Designing an antibody against SepF

An arginine on a strand of SepF sits at the centre of this binding site, between a partly hydrophobic helix face and an acidic loop. The target is the cell division protein SepF from Candidatus Bathyarchaeota, and the binder is an antibody Fv. All structures and binding effects described here are computed, and none is measured.

SepF sequence: MPLRSLDDLDLIKDEVTKGNILILRITPLANKNIEEVKQAVNDLYEFTESKNGDIARLGEERIVICPEKIKIWRDKNPGSI

Starting antibody: VH: EVQLVESGAEVKKPGSSVKVSCKASGDTFRKYTISWVRQAPGQGLEWMGGIEPHNGNTNYAQKFQGRVTITADESTSTAYMELSSLRSEDTAVYYCARGSNNRLERLLGGSEMDVWGQGTTVTVSS VL: QSALTQPASVSGSLGQSVTISCTGSSSNTRWFYLVSWYQQHPGKAPNLMIYDDKRQSGVSNRFSGSKSGNTASLTISGLQAEDEADYYCSSRYSSGTIVFGGGTKLTVL

The two are predicted to dock like this:
Amino acid sequence: MPLRSLDDLDLIKDEVTKGNILILRITPLANKNIEEVKQAVNDLYEFTESKNGDIARLGEERIVICPEKIKIWRDKNPGSI
Amino acid sequence: EVQLVESGAEVKKPGSSVKVSCKASGDTFRKYTISWVRQAPGQGLEWMGGIEPHNGNTNYAQKFQGRVTITADESTSTAYMELSSLRSEDTAVYYCARGSNNRLERLLGGSEMDVWGQGTTVTVSS
Amino acid sequence: QSALTQPASVSGSLGQSVTISCTGSSSNTRWFYLVSWYQQHPGKAPNLMIYDDKRQSGVSNRFSGSKSGNTASLTISGLQAEDEADYYCSSRYSSGTIVFGGGTKLTVL
Repeated sequence: MPLRSLDDLDLIKDEVTKGNILILRITPLANKNIEEVKQAVNDLYEFTESKNGDIARLGEERIVICPEKIKIWRDKNPGSI
Repeated sequence: EVQLVESGAEVKKPGSSVKVSCKASGDTFRKYTISWVRQAPGQGLEWMGGIEPHNGNTNYAQKFQGRVTITADESTSTAYMELSSLRSEDTAVYYCARGSNNRLERLLGGSEMDVWGQGTTVTVSS
Repeated sequence: QSALTQPASVSGSLGQSVTISCTGSSSNTRWFYLVSWYQQHPGKAPNLMIYDDKRQSGVSNRFSGSKSGNTASLTISGLQAEDEADYYCSSRYSSGTIVFGGGTKLTVL
């Protein structure tokens, strides 16, 4: 799903609230206004924290957003002996 | 006030390993990340990797993957960096540095390291 | 090659202003939204000066950071002799890997 403007955030939040996992391509908004990308990411981060979901980068151009009770697996590298 | 104190200078032979320590004092060790940054004589800064002390999660620069191991001991507030298979090109000053463990800032590309150790000189000579 | 490109050196006279640039490569720059600036005097550890556009505690208001497109800039006004140092920009890839620019030596004339 492309993120084209801050107006897309309500639709994104609605879909996540329904239990959908979204992959957002942030490049369209970043090309128009990089400060709005910071605002959008902050808003989505606060939303996912409030709903006990998860959010992470997926490569350099994308963000994945998960609904309640779904966590993104993150590889762990244990320290050496 | 947070301070990072590194272990003393090391002189090593090619093919050996070195382990540098970084002891945090003052604030809560588990709230931050610890990064290791090296600087060869007359060269720029090079990030080697980092660790989140509270969960042990590590991330390594591709250049050092397989040669570097970063660990942390919360009970002693100490991070360690071990570099194996040393070469003359590994002669450098090795810094530890504290960074933010804020997920939002890291999601936005944040990399701020606000407290640095004084550096550990590692000399690799034949 | 570093993903962050800085000029090797810049110079300015006492009391003048200088700007140090930090430019990302076109393939990676869209994700460098937060850039940090470090000052390093000879024989000393680096010191964080600017995070994004925010001066760190104790940093003179002569130092300011800005960003336009894929280029971050550090501006130092009212140059003083103590400003003569190496300056590095830094950011983070999506992988969590931190990158430094190549560094810029500032000479105060």

Numbering runs sequentially along each chain. Antibody residues are marked heavy-chain or light-chain, and unmarked ones, such as that central Arg57, belong to SepF. Each mutant is made from and compared with the reference, the best design so far.

1. Heavy-chain R103K ranks about level with the starting design, which remains the reference. The arginine, in CDR-H3, lies against Tyr45, forms salt bridges with Glu49 and Asp54, and hydrogen-bonds to the Ile55 backbone. Lysine only grazes Tyr45, while light-chain Lys67 picks up a contact with Ile34. The contacts do not explain why the loss costs so little.

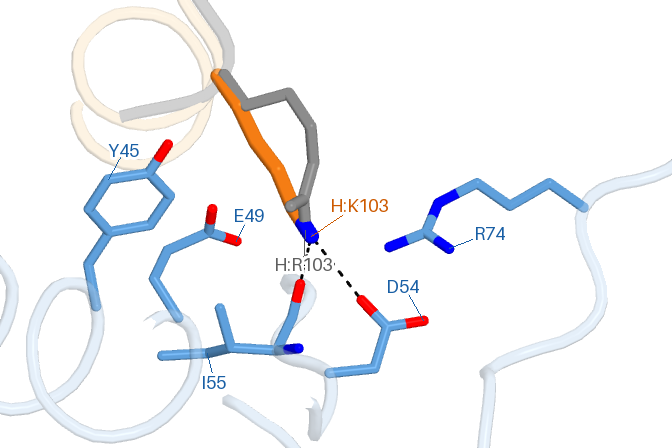
Heavy-chain R103K, with the old side chain in gray, the new one in orange, and SepF's Tyr45, Glu49, Asp54 and Ile55 in blue. These views use one predicted model apiece and draw its polar contacts as dashes; the description keeps to bonds found in a majority of the models.

2. Heavy-chain G56N/L104Y with light-chain S94Q ranks lower. In the reference, heavy-chain Gly56 makes no lasting contact, heavy-chain Leu104 rests on Asn42 and Tyr45, and light-chain Ser94 hydrogen-bonds to Gly59 and Glu60. Larger side chains may crowd these spots, but the mutant cannot be placed reliably, and no single mutation can be blamed.

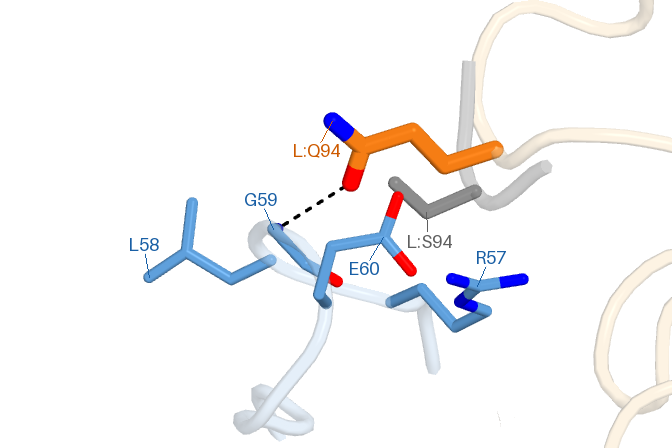
Light-chain S94Q beside SepF's Arg57, Gly59 and Glu60.

3. Heavy-chain L107E is predicted to destabilize the complex greatly. The leucine nestles between helix and strand, among Val41, Tyr45, Ile55, Ala56 and Arg57. The mutant's binding geometry is uncertain, but burying a carboxylate in this largely nonpolar patch is probably costly.

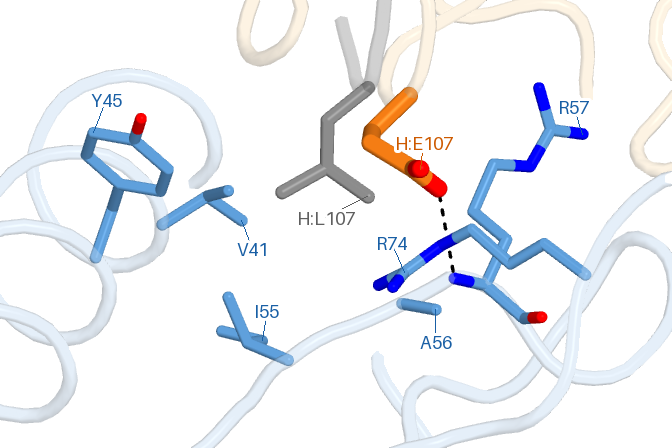
Heavy-chain L107E among SepF's Val41, Tyr45, Ile55, Ala56 and Arg57.

4. Light-chain R92E leaves the ranking essentially unchanged and is not kept. Reversing this CDR-L3 charge turns a glancing contact with Arg57 into a salt bridge. However, light-chain Tyr33 loses its backbone hydrogen bond with Lys38, which may cancel the gain.

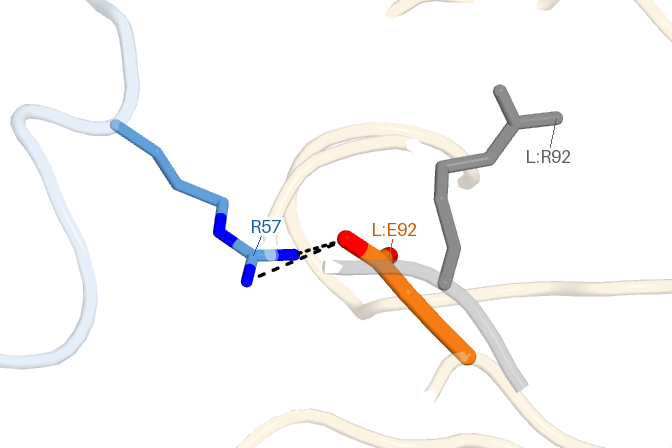
Light-chain R92E with SepF's Arg57.

5. Heavy-chain N57Q/T58S with light-chain Y93R ranks about the same, so the reference stands. The glutamine gives up the asparagine's packing against Lys76, while the new serine brushes Asn77, Pro78 and Ser80 and the new arginine skims Arg57. These peripheral contacts seem to matter little.

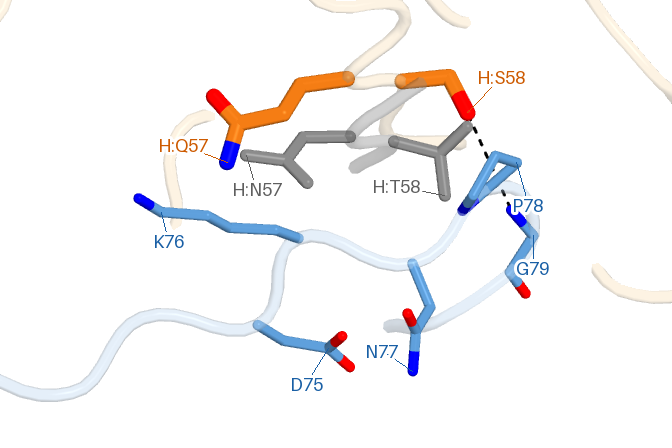
Heavy-chain N57Q/T58S near SepF's Lys76, Asn77 and Pro78.

6. Heavy-chain L108W is predicted to destabilize the complex. The leucine fits against Lys38 and Val41 on the helix. No dependable pose emerges with tryptophan, whose ring system may be too bulky for that space.

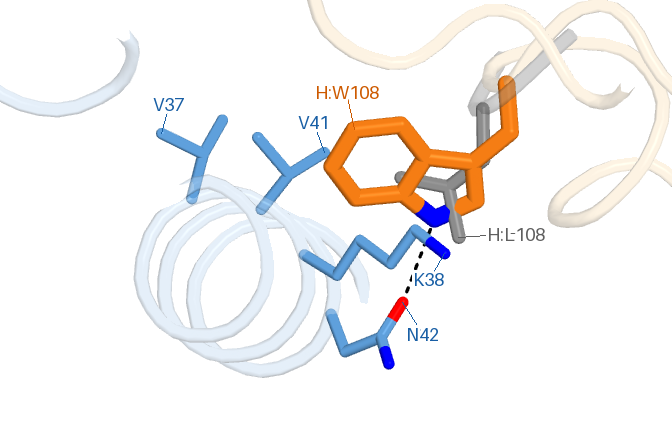
Heavy-chain L108W with SepF's Val37, Lys38, Val41 and Asn42.

7. Combining heavy-chain L104I with light-chain R30Y/Y93L lowers the rank. Beforehand, heavy-chain Leu104 contacts Asn42 and Tyr45, light-chain Arg30 hydrogen-bonds to Asn31, and light-chain Tyr93 just reaches Arg57 and Glu60. Altered branching or a lost hydrogen bond could be responsible, but without a trustworthy structure the cause stays open.

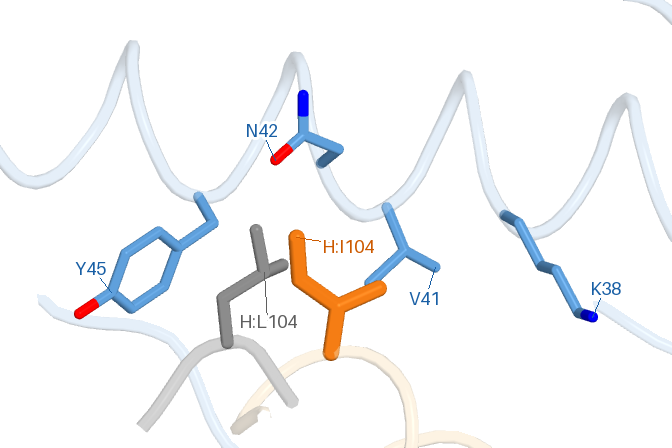
Heavy-chain L104I near SepF's Val41, Asn42 and Tyr45.

8. Heavy-chain G109L is predicted to stabilize the complex and becomes the reference. Glycine hardly reaches Arg57, whereas leucine packs against it, plausibly using the nonpolar stretch of the arginine side chain. Heavy-chain Leu107 also gains a backbone hydrogen bond with Arg57, and light-chain Trp31 trades Arg57 for Thr27 and Ala30.

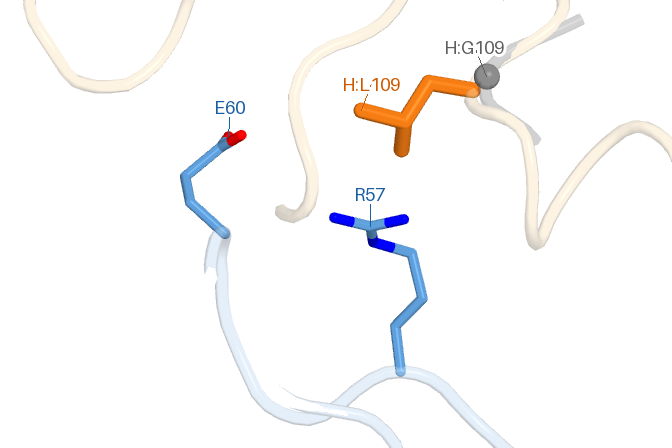
Heavy-chain G109L beside SepF's Arg57 and Glu60.

9. Heavy-chain T58H/R103L with light-chain Y93N ranks far lower. The replaced threonine and tyrosine make only marginal contacts, so suspicion falls on heavy-chain position 103, where leucine cannot form salt bridges with Glu49 and Asp54. That remains an inference, since the mutations come together and the pose is unresolved.

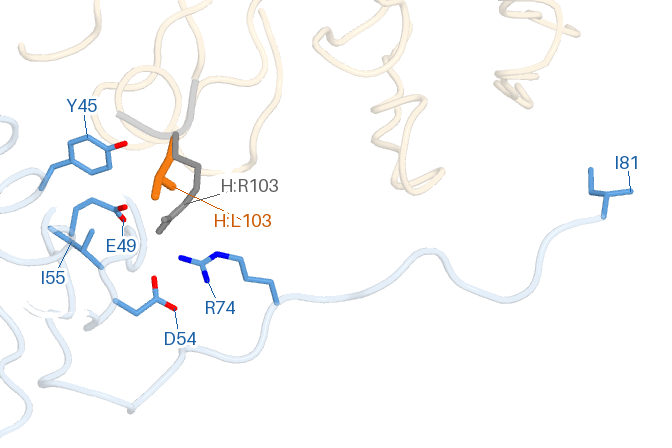
Heavy-chain R103L with SepF's Tyr45, Glu49 and Asp54.

10. Light-chain G96Q is predicted to destabilize the complex severely. The CDR-L3 glycine lightly touches Gly79, and glutamine finds no steady partner. The antibody shifts, light-chain Tyr33 leaves Val37, and light-chain Ser94 loses its hydrogen bonds to Glu60. Glycine may permit a loop shape that these contacts depend on.

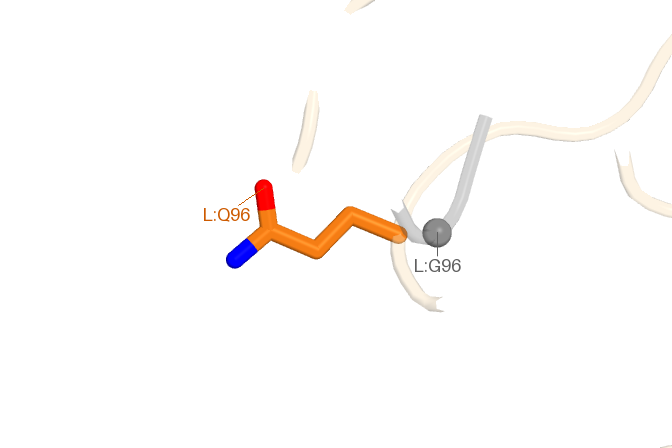
Light-chain G96Q, with the old binder laid onto the new pose and no SepF residue close enough to draw.

11. Heavy-chain T33S/E52N/E105D ranks higher and is carried forward. None of these positions, one in each heavy-chain CDR, holds a contact with SepF before or after. Elsewhere, light-chain Arg30 gains a salt bridge with Glu61 and light-chain Trp31 a hydrogen bond to Asn31, though light-chain Asp52 nears the like-charged Glu35. The benefit looks indirect and cannot be assigned to one mutation.

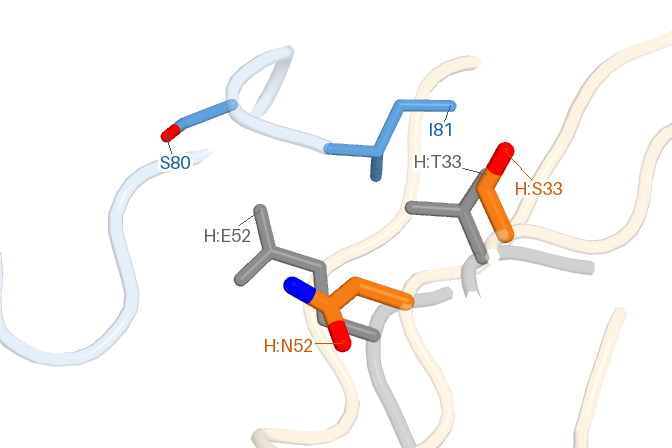
Heavy-chain T33S/E52N with SepF's Ser80 and Ile81.

12. Heavy-chain R106N with light-chain Y33E/G96Y ranks far below the reference. There, heavy-chain Arg106 leans on Ile81, light-chain Tyr33 covers Ile34, Val37 and Lys38, and light-chain Gly96 grazes Gly79. The mutant has no reliable pose. Placing a charge on the hydrophobic helix face and replacing the glycine again are both plausible causes.

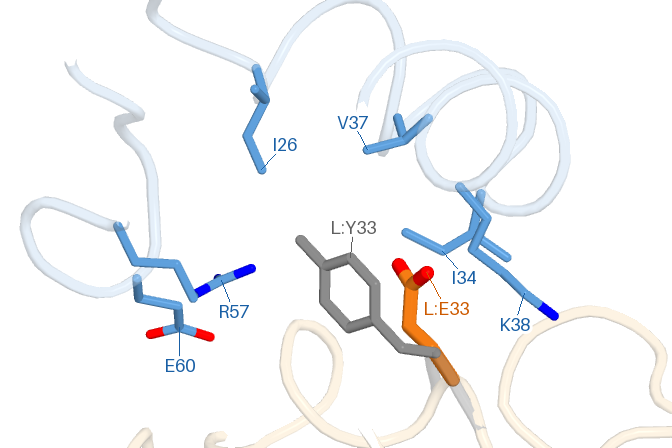
Light-chain Y33E laid onto the earlier design's pose, with SepF's Ile34, Val37 and Lys38.

13. Light-chain D53N makes no appreciable difference to the ranking and is dropped. The CDR-L2 aspartate has no persistent contact, and the neutral asparagine only brushes Glu35. The salt bridge between light-chain Arg30 and Glu61 disappears, suggesting that it contributes little.

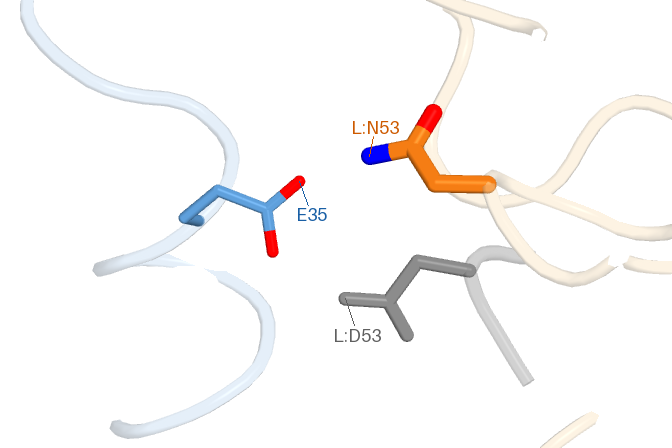
Light-chain D53N near SepF's Glu35.

14. Light-chain F32I is predicted to stabilize the complex, giving a new reference. Both side chains make only faint contact with Ile34. However, light-chain Thr29 now meets Glu60 and light-chain Asn70, in the framework, meets Ile34, while light-chain Arg30 loses its bridge to Glu61. The smaller residue may let CDR-L1 settle more snugly.

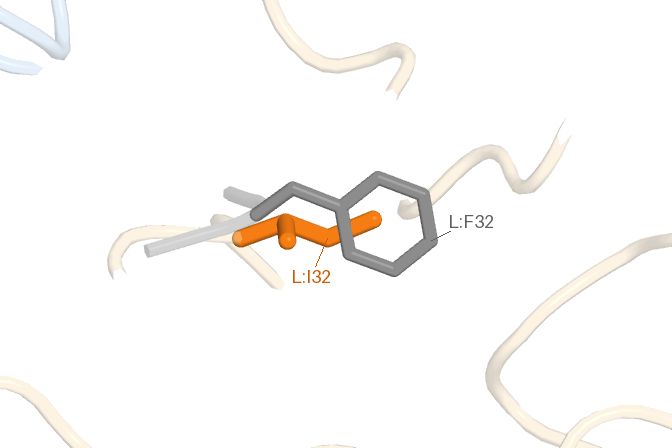
Light-chain F32I, with no SepF residue near enough to be shown.

15. Heavy-chain R106D/L109N with light-chain S94P ranks much lower. The aspartate stays peripheral, like the arginine before it, but asparagine loses the leucine's packing against Arg57. Proline, lacking both a hydroxyl and a backbone NH, still touches Glu60 but without serine's hydrogen bonds. Other contacts with Val41, Lys38 and Glu60 also vanish, so the damage may be shared.

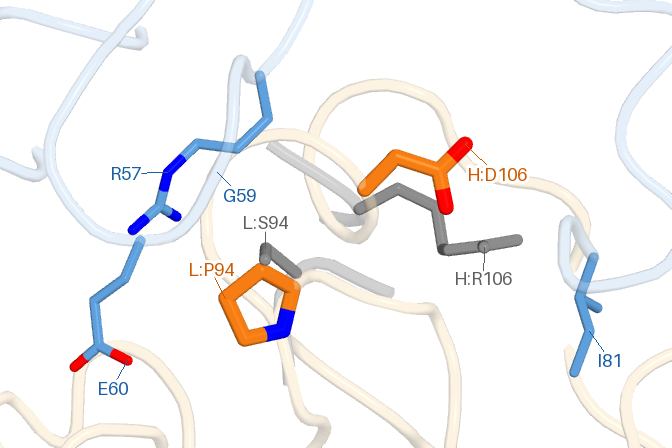
Light-chain S94P and heavy-chain R106D with SepF's Arg57, Gly59, Glu60 and Ile81.

16. Heavy-chain L108T is predicted to destabilize the complex sharply. Threonine is shorter and more polar than the leucine lying on Lys38 and Val41, and it yields no convincing pose. Together with the tryptophan result, this suggests that the spot needs a medium-sized hydrophobic side chain.

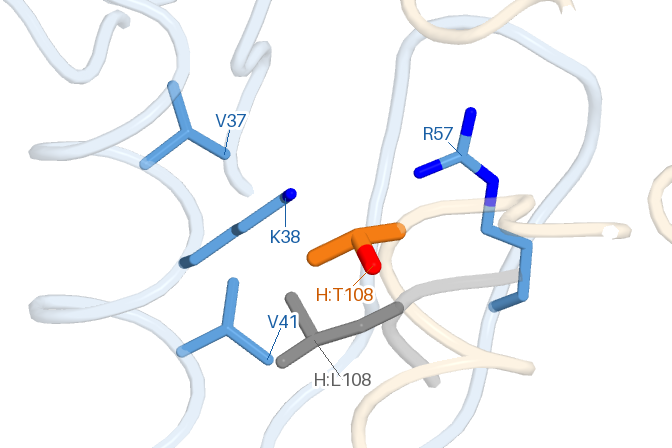
Heavy-chain L108T beside SepF's Val37, Lys38 and Val41.

17. Heavy-chain R103K with light-chain W31P/Y33I ranks lower. Here lysine keeps the salt bridges with Glu49 and Asp54. Proline retains only Ala30 from the tryptophan's contacts with Thr27, Ala30, Asn31, Ile34 and Glu61, and isoleucine loses the tyrosine's Val37 contact and backbone hydrogen bond with Lys38. Since heavy-chain R103K alone is about neutral in the starting design, the missing aromatic rings are the likelier cause.

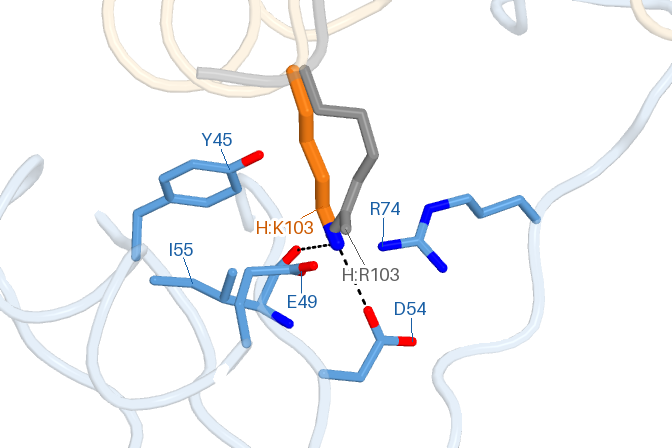
Heavy-chain R103K with SepF's Tyr45, Glu49, Asp54 and Ile55.

The best design is mutant 14, which carries heavy-chain T33S/E52N/E105D/G109L and light-chain F32I. It ranks far higher than the start, and its interface is predicted with confidence.

Final antibody: VH: EVQLVESGAEVKKPGSSVKVSCKASGDTFRKYSISWVRQAPGQGLEWMGGINPHNGNTNYAQKFQGRVTITADESTSTAYMELSSLRSEDTAVYYCARGSNNRLDRLLLGSEMDVWGQGTTVTVSS VL: QSALTQPASVSGSLGQSVTISCTGSSSNTRWIYLVSWYQQHPGKAPNLMIYDDKRQSGVSNRFSGSKSGNTASLTISGLQAEDEADYYCSSRYSSGTIVFGGGTKLTVL

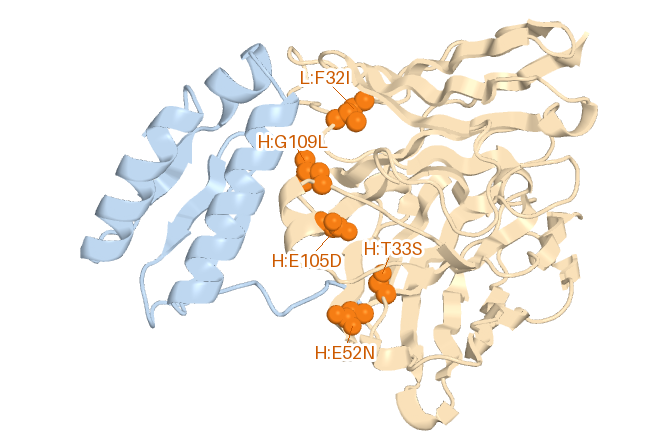
The final complex, with SepF in pale blue, the antibody in pale orange, and side chains that differ from the start as orange spheres.

The predictions favor a hydrophobic CDR-H3 at the core of this interface. Heavy-chain Leu104, Leu107 and Leu108 cover the surface around SepF's Val41 and Tyr45, and heavy-chain Leu109 lies against Arg57. Beside them, heavy-chain position 103 suits a positive residue, arginine or lysine, facing Glu49 and Asp54. The predictions also favor aromatic light-chain Trp31 and Tyr33 around Ile34, a small hydrogen-bonding residue at light-chain position 94 for Glu60, glycine at light-chain position 96, and isoleucine over phenylalanine at light-chain position 32.

They argue against a negative charge at heavy-chain position 107, a much larger or a smaller, polar residue at heavy-chain position 108, and the loss of those contacting aromatic rings. An added salt bridge need not help, and the predicted gains come instead with extra packing and with changes just outside the direct contacts.